Researcher: What are the two sequences?

Modeller: The target is acetolactate synthase 2 small subunit, possibly just one domain of it: MKTKQYNFMIKAYYRLGVLERMLRVIRHRGGYIHQMQMAESGAETLELSLTLSTERPPELLQAQLNKLVDVITTEIAPK
The starting binder, a 79-residue minibinder: GKIITLPFNVTEIAEIELRKGDEIVMRAPAEEGEESEDALARFLTSVMDDPDIEPGEYELKITDEDGEETTTTLTISDN

In silico complex, binder last:
Amino acid sequence: MKTKQYNFMIKAYYRLGVLERMLRVIRHRGGYIHQMQMAESGAETLELSLTLSTERPPELLQAQLNKLVDVITTEIAPK
Amino acid sequence: GKIITLPFNVTEIAEIELRKGDEIVMRAPAEEGEESEDALARFLTSVMDDPDIEPGEYELKITDEDGEETTTTLTISDN
């Protein structure tokens, strides 16, 4: 069975616990992370680029991430 | 700011070390009851925030609850 991969690009305010919360949502919503890049920008923001796979529609994961208090945007691109 | 890039493959974590050659740059045990994703996220946040850690190629050594050690490459670059 072939699992589709996606590139997620998440911008968030860089506050205590934001990375943990994003990773927890991804795990609990059926996402599997293959690679991660995290970068801090000078405006107290964190940019997280993820290569992940999921058997569920990725828009459901995007919606859950966007509900997190410090998340600004979540963009999805096919791999 | 720092850009941290790594393959993401997390197992049950007891201790994490960031190493450069033979030198341990940073070491932290997982906290009692902590999920592995949370331990890794907390550790990577500490690496991101440490002003003394310079760009370069590092090794991330993870020791699991059974004492098994795995090592992966962690790249820190500057933007």

Researcher: Where does the binder sit?

Modeller: Its first strand, K2 to L6, pairs with the target strand running from M36 to E40. F8, in the loop that follows, reaches the target's L23, I33 and M36. The binder's helix 1 lies against a target helix containing L19, E20, L23, R24 and R27, and its far end meets the target's Y14. Structures and outcomes alike are computed, not measured: each change in binding reflects how a structure prediction model scores that variant's interface. Whether any of these designs really binds is unknown.

Researcher: Trial 1 combines F8L and A41I. In the parent, F8 packs against the target's L23, I33 and M36 and shares a backbone-backbone H-bond with H34. A41, on helix 1, sits on L19 and E20. Which is predicted to bind more tightly, the variant or the parent?

Modeller: The parent, by a large margin, so it stays. The model can't place the variant reliably, which leaves no new contacts to read. Leucine lacks phenylalanine's aromatic ring and isoleucine is bulkier than alanine; either could be the problem.

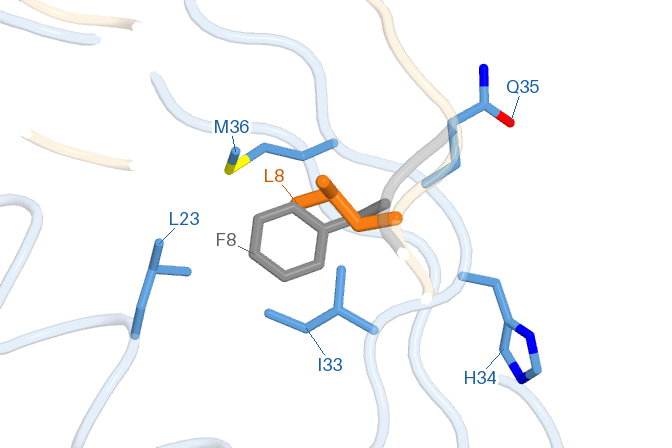
F8L, with the old side chain in gray, the new one in orange and target residues L23, I33, H34, Q35 and M36 in blue. Each close-up shows one of several predicted models, with close polar atoms joined by dashes; a bond that most other predictions lack is treated as absent in the text.

Researcher: Trial 2 is K2M/D38Y/A41W. K2 pairs backbone to backbone with the target's E40, D38 touches E20 and forms a salt bridge with R24, and A41 is as before. Does this strengthen, weaken or preserve binding?

Modeller: It weakens it, by this estimate, and the parent is kept. Again the binder has no dependable placement. Tryptophan is far larger than alanine, so crowding near L19 and E20 is a plausible cause, though three mutations arrive together.

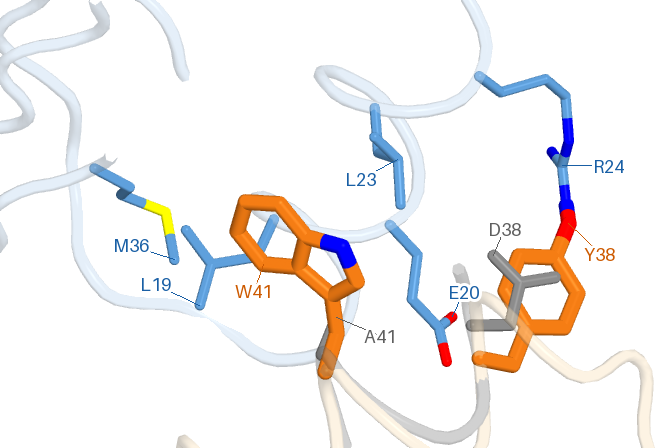
D38Y and A41W, near target residues L19, E20, L23, R24 and M36.

Researcher: Trial 3 is I4L/D38G/A41Y. I4, in the middle of the strand, packs on the target's M38 and pairs with its backbone. D38 and A41 have the roles already described. Does predicted binding stay unchanged?

Modeller: No, it goes down, and the parent stands. No trustworthy pose emerges. Glycine removes the charge facing R24 and tyrosine adds bulk at 41, but the trial can't separate them from I4L.

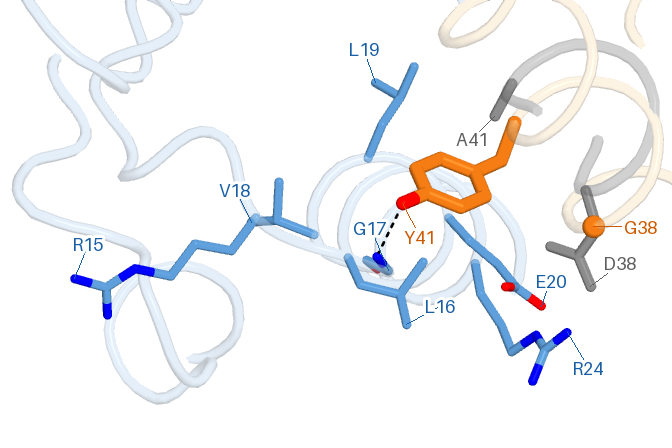
D38G and A41Y, near target residues including L19, E20 and R24.

Researcher: Trial 4 is K2I/I3V/A41I. K2 pairs with E40, I3 packs on the target's Q37 and A39, and A41 rests on L19 and E20. Which does the model favor, variant or parent?

Modeller: The parent, strongly, so nothing carries forward. The variant's position is too uncertain to read contacts. Extra bulk at 41 is a candidate cause here too, but not an isolated one.

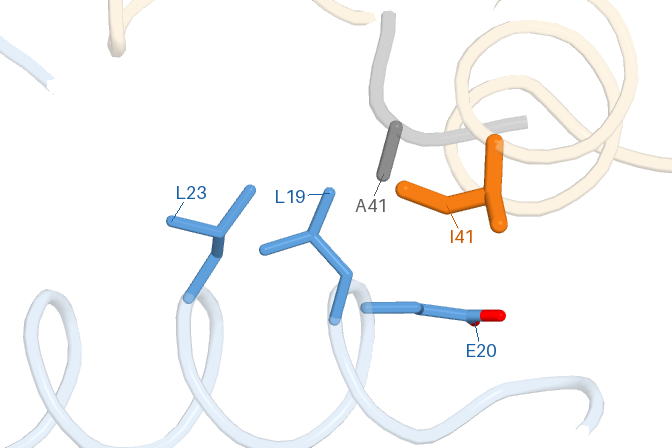
A41I, near target residues L19, E20 and L23.

Researcher: Trial 5 is F8Y/L44F. F8 fills the spot by L23, I33 and M36, while L44, on helix 1, packs on M38. What is the best estimate: stronger, weaker or the same?

Modeller: Much weaker, as predicted, and the parent remains. The complex can't be placed with confidence. Tyrosine brings a polar hydroxyl to a largely greasy site, which may hurt, but L44F could contribute equally.

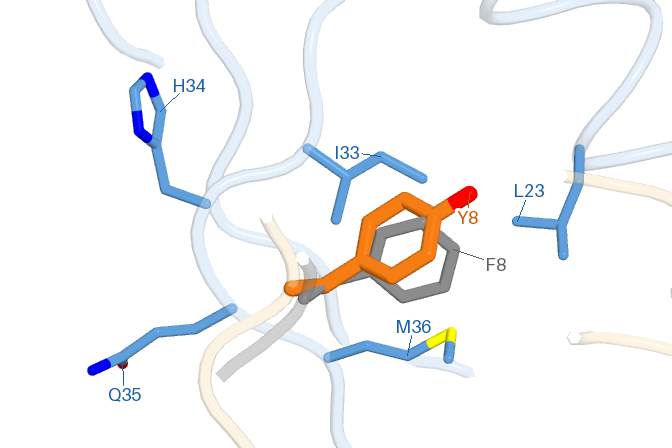
F8Y, near target residues L23, I33, H34, Q35 and M36.

Researcher: Trial 6 is I3M/T5L/P7L. I3 packs on Q37 and A39, T5 H-bonds to Q37, and P7 makes only slight contact with H34 and Q35. Is predicted binding unchanged?

Modeller: Yes, about the same, so the parent is retained. M3 now pairs with the backbone of M38, and L5 with that of M36. The binder's N9 gains Y32 and M48 gains L46, but K2 loses its bond with E40, and F8 loses L23 and its bond with H34. Gains and losses may roughly cancel.

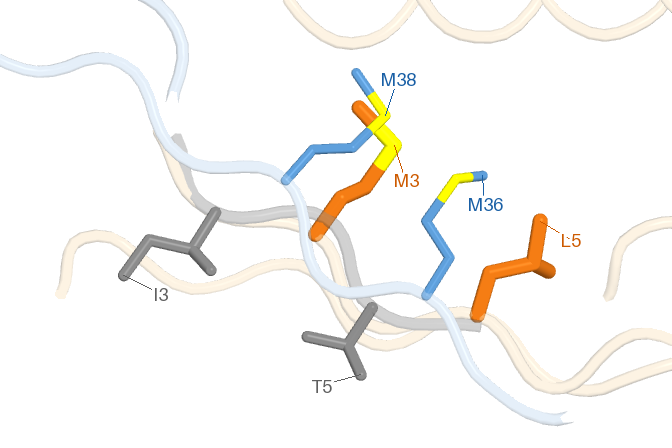
I3M and T5L, near target residues M36 and M38, with the old binder laid onto the new pose.

Researcher: Trial 7 is D38V alone. D38 touches E20 and holds a salt bridge with R24. Which is expected to bind better?

Modeller: The variant, plainly, and it becomes the parent. V38 still packs on E20 but gives up the salt bridge. A likely reason is that valine removes a negative charge from beside the target's own negative E20.

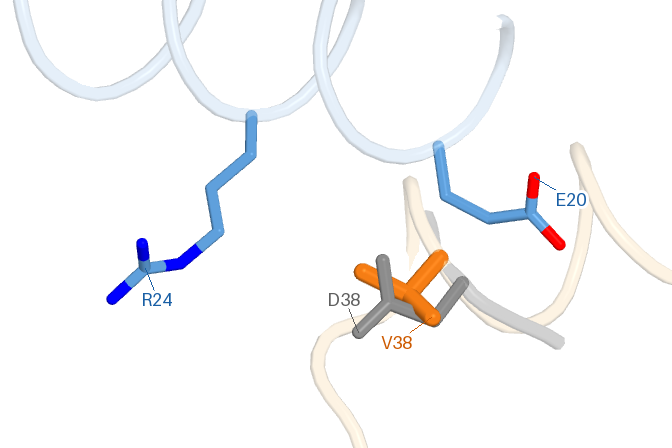
D38V, near target residues E20 and R24.

Researcher: Trial 8 is E37L/R42Y/L44Y, all on helix 1. E37 packs on L23 and R27 with a salt bridge to R27, R42 only grazes E20, and L44 packs on M38. Stronger, weaker or preserved?

Modeller: Weaker, by this estimate; the parent stays. L37 packs on L23, R24 and R27. Y44 touches L19, M36 and M38 and H-bonds to the backbone of M36, while Y42 has no lasting contact. Yet K2 loses its bond with E40 and I4 its packing on M38, so the bulkier helix may disturb the strand.

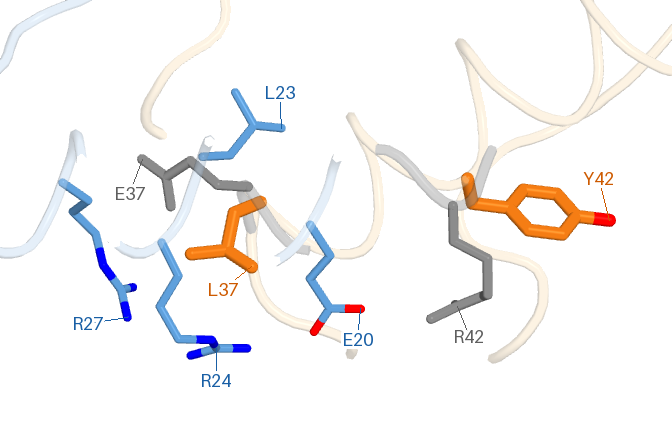
E37L and R42Y, near target residues E20, L23, R24 and R27.

Researcher: Trial 9 is I4M/E35P. I4 pairs with and packs on M38; E35, in the loop before helix 1, forms a salt bridge with R24. Does predicted binding hold steady?

Modeller: No, it drops, and the parent is kept. M4 now pairs with M36 while still packing on M38, and K2 pairs with M38 instead of E40. P35 touches nothing steadily, though E37 takes over the salt bridge with R24. I3 loses A39 and T5 loses Q37. The altered strand pairing probably costs more than E37 recovers.

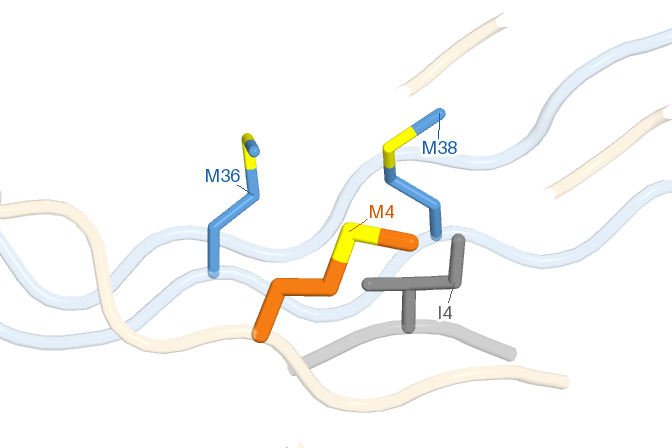
I4M, near target residues M36 and M38, with the old binder laid onto the new pose.

Researcher: Trial 10 is L44H/T45I/D49P. L44 packs on M38, T45 on Y14, and D49 H-bonds to Y14 while sitting near the like-charged E40. Variant or parent?

Modeller: The parent, by a wide predicted margin, so it stays. The model finds no reliable arrangement. Proline fits poorly within a helix, which makes D49P one suspect among three.

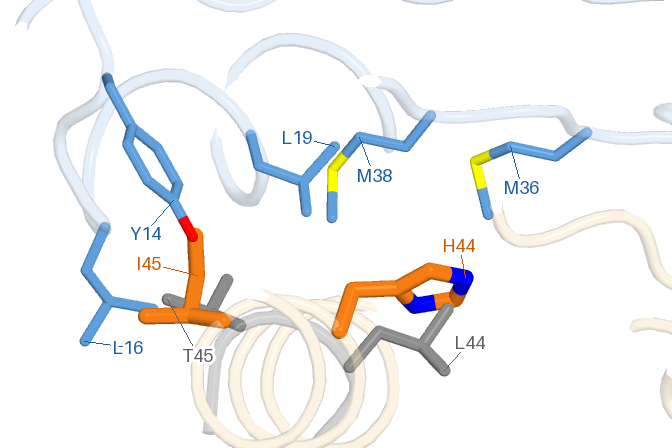
L44H and T45I, near target residues including Y14, L19, M36 and M38.

Researcher: Trial 11 is L6M/E37I/M48F. L6 pairs with and packs on M36, E37 packs on L23 and R27 with a salt bridge to R27, and M48 covers Y14, M38, A39 and E40. What is the estimate?

Modeller: Much stronger binding, as predicted, and this is the new parent. M6 keeps its contacts, and I37 keeps its packing without the salt bridge. F48 holds all its old partners and adds L46. Phenylalanine's broad aromatic face suits that greasy patch, but the gain belongs to the trio, not to F48 alone.

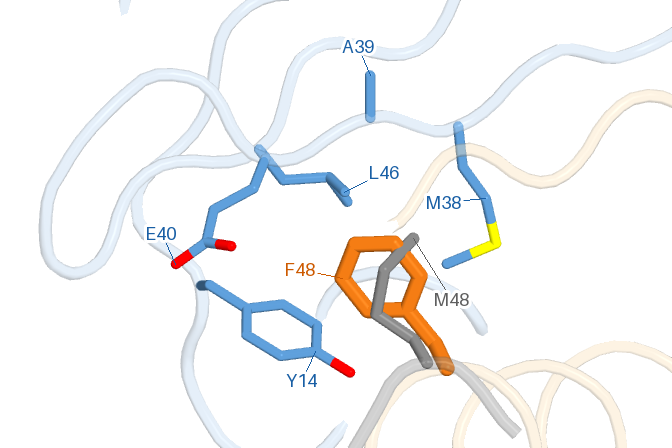
M48F, near target residues Y14, M38, A39, E40 and L46.

Researcher: Trial 12 is V38S/F48L. V38 packs on E20 and R24, and F48 covers Y14, M38, A39, E40 and L46. Does binding stay the same?

Modeller: No, it is predicted to fall, and the parent stands. S38 H-bonds to both E20 and R24, but L48 keeps only Y14 and M38. Leucine's smaller, non-aromatic side chain may leave the patch undercovered, though V38S is also in play.

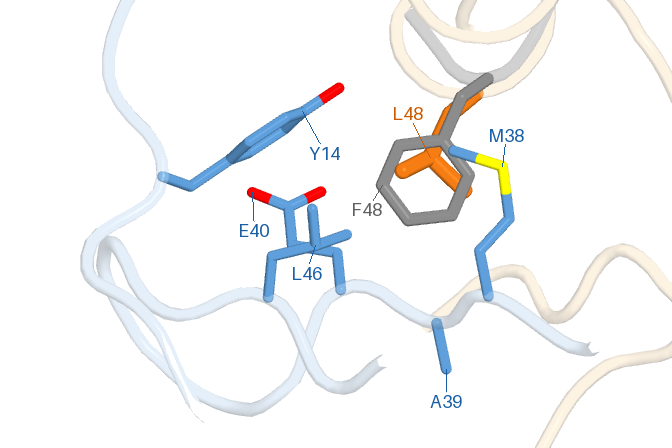
F48L, near target residues Y14, M38, A39, E40 and L46.

Researcher: Trial 13 is I4V/E35D. I4 pairs with and packs on M38, while E35 now reaches both R24, through a salt bridge, and H28, through an H-bond. Which is favored?

Modeller: The parent, very clearly in the model's ranking, and it is kept. V4 has only marginal contact with M36, Q37 and M38, and D35 switches its salt bridge to R27. Both new side chains are shorter, which may explain the lost reach.

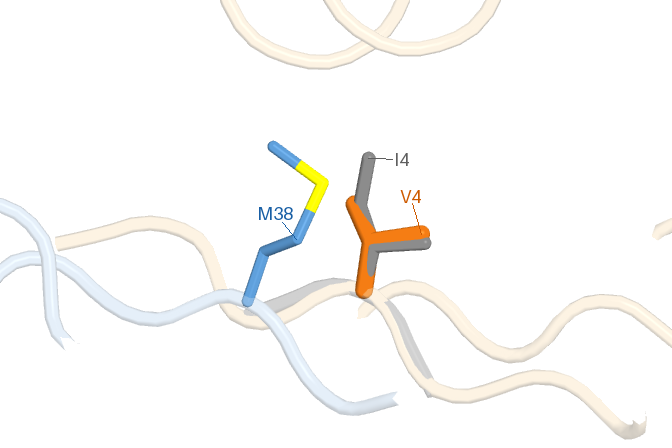
I4V, near target residue M38.

Researcher: Trial 14 is F8Y/I37V/T45V. F8 packs on I33, H34 and M36 and pairs with H34, I37 packs on L23 and R27, and T45 lies only loosely by Y14, L19 and E20. Stronger, weaker or the same?

Modeller: Weaker, by this estimate, so the parent remains. Y8 keeps I33 and the backbone bond but loses its packing on H34 and M36. V37 touches L23 and R24, and V45 packs on L19. Tyrosine's added polarity again looks awkward, without being proven the cause.

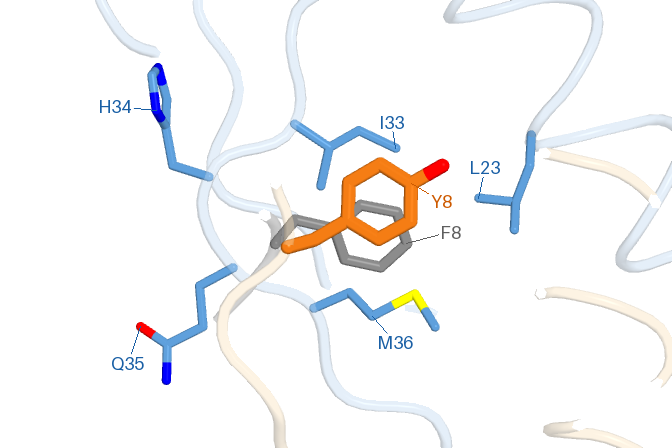
F8Y, near target residues L23, I33, H34, Q35 and M36.

Researcher: Trial 15 is T45S/D78P. T45 is still a loose neighbor of Y14, L19 and E20, and D78, on strand 5, has no steady target contact. Is predicted binding unchanged?

Modeller: No, it goes up, and the variant becomes the parent. S45 and P78 leave their own contacts as they were, but N79's side chain now H-bonds to the backbone of E40. That may help; the contacts don't show which mutation matters.

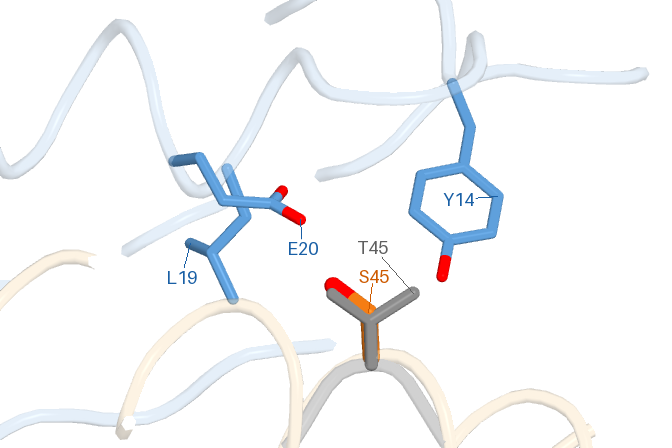
T45S, near target residues Y14, L19 and E20.

Researcher: Trial 16 is T5D/E65P/T73P. T5 H-bonds to Q37, while E65, in a loop, and T73, on strand 5, don't steadily touch the target. Variant or parent?

Modeller: The variant is predicted to bind better, and it is carried forward. D5 H-bonds to both Q35 and Q37 and packs on Q37, and M6's backbone adds an H-bond to Q35. Charged aspartate suits these polar glutamines, but the prolines, still without target contact, can't be ruled out as contributors.

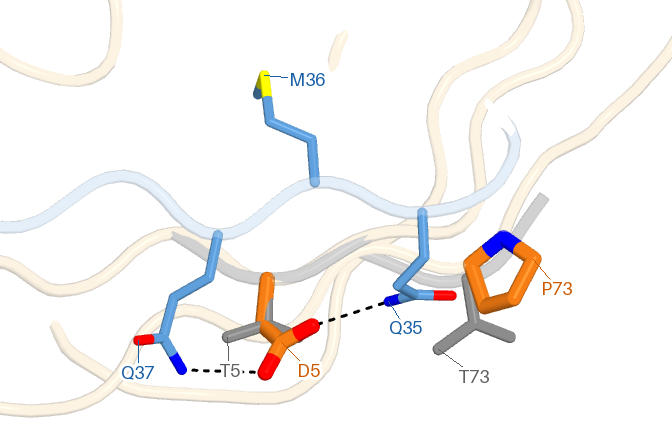
T5D and T73P, near target residues Q35, M36 and Q37.

Researcher: Which design is best overall?

Modeller: The one from trial 16, predicted to bind far better than the start, with a confidently modelled interface. It carries T5D, L6M, E37I, D38V, T45S, M48F, E65P, T73P and D78P: GKIIDMPFNVTEIAEIELRKGDEIVMRAPAEEGEESIVALARFLSSVFDDPDIEPGEYELKITDPDGEETTTPLTISPN

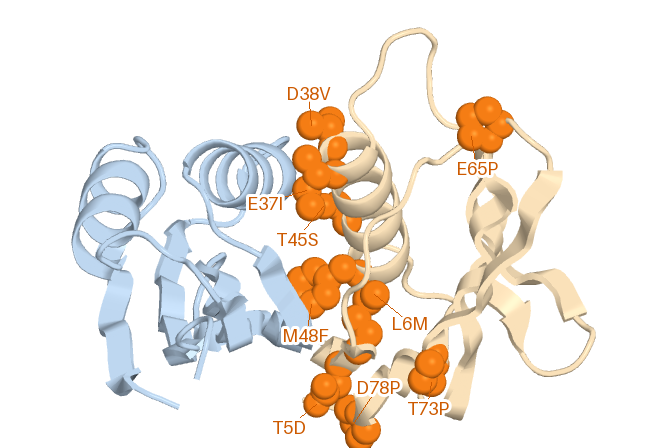
The whole final complex, with the target in pale blue, the binder in pale orange and the side chains that differ from the start as orange spheres.

Researcher: So what does this target want from a binder?

Modeller: The predictions favor a strand that pairs cleanly with M36 to M38, with I3 and I4 as greasy anchors. Every replacement of I4 tried (L, M, V) lands in a weaker variant, though never alone. Position 5 favors a polar or charged side chain facing Q35 and Q37, although a trial with leucine there comes out level.

At position 8, phenylalanine is the safe choice beside L23, I33 and M36: leucine and tyrosine appear only in losing combinations. Position 48 seems to want a broad aromatic to cover Y14, M38, A39, E40 and L46.

On the helix, small A41 is best left alone near L19 and E20, since isoleucine, tyrosine and tryptophan all coincide with an unplaceable binder. Valine at 38 has the clearest support, as D38V is tested by itself. Position 37 accepts isoleucine over L23 and R24, so a salt bridge there isn't essential. L44 is best kept too: phenylalanine, tyrosine and histidine all sit in weaker variants. Glutamate at 35 looks useful for reaching R24 and H28; proline and aspartate fare worse in company.

What to avoid, then, is bulk at 41, a negative charge at 38 beside E20, and changes that disturb the strand pairing. Apart from D38V, these lessons come from mutations made together, so they are leads to test singly.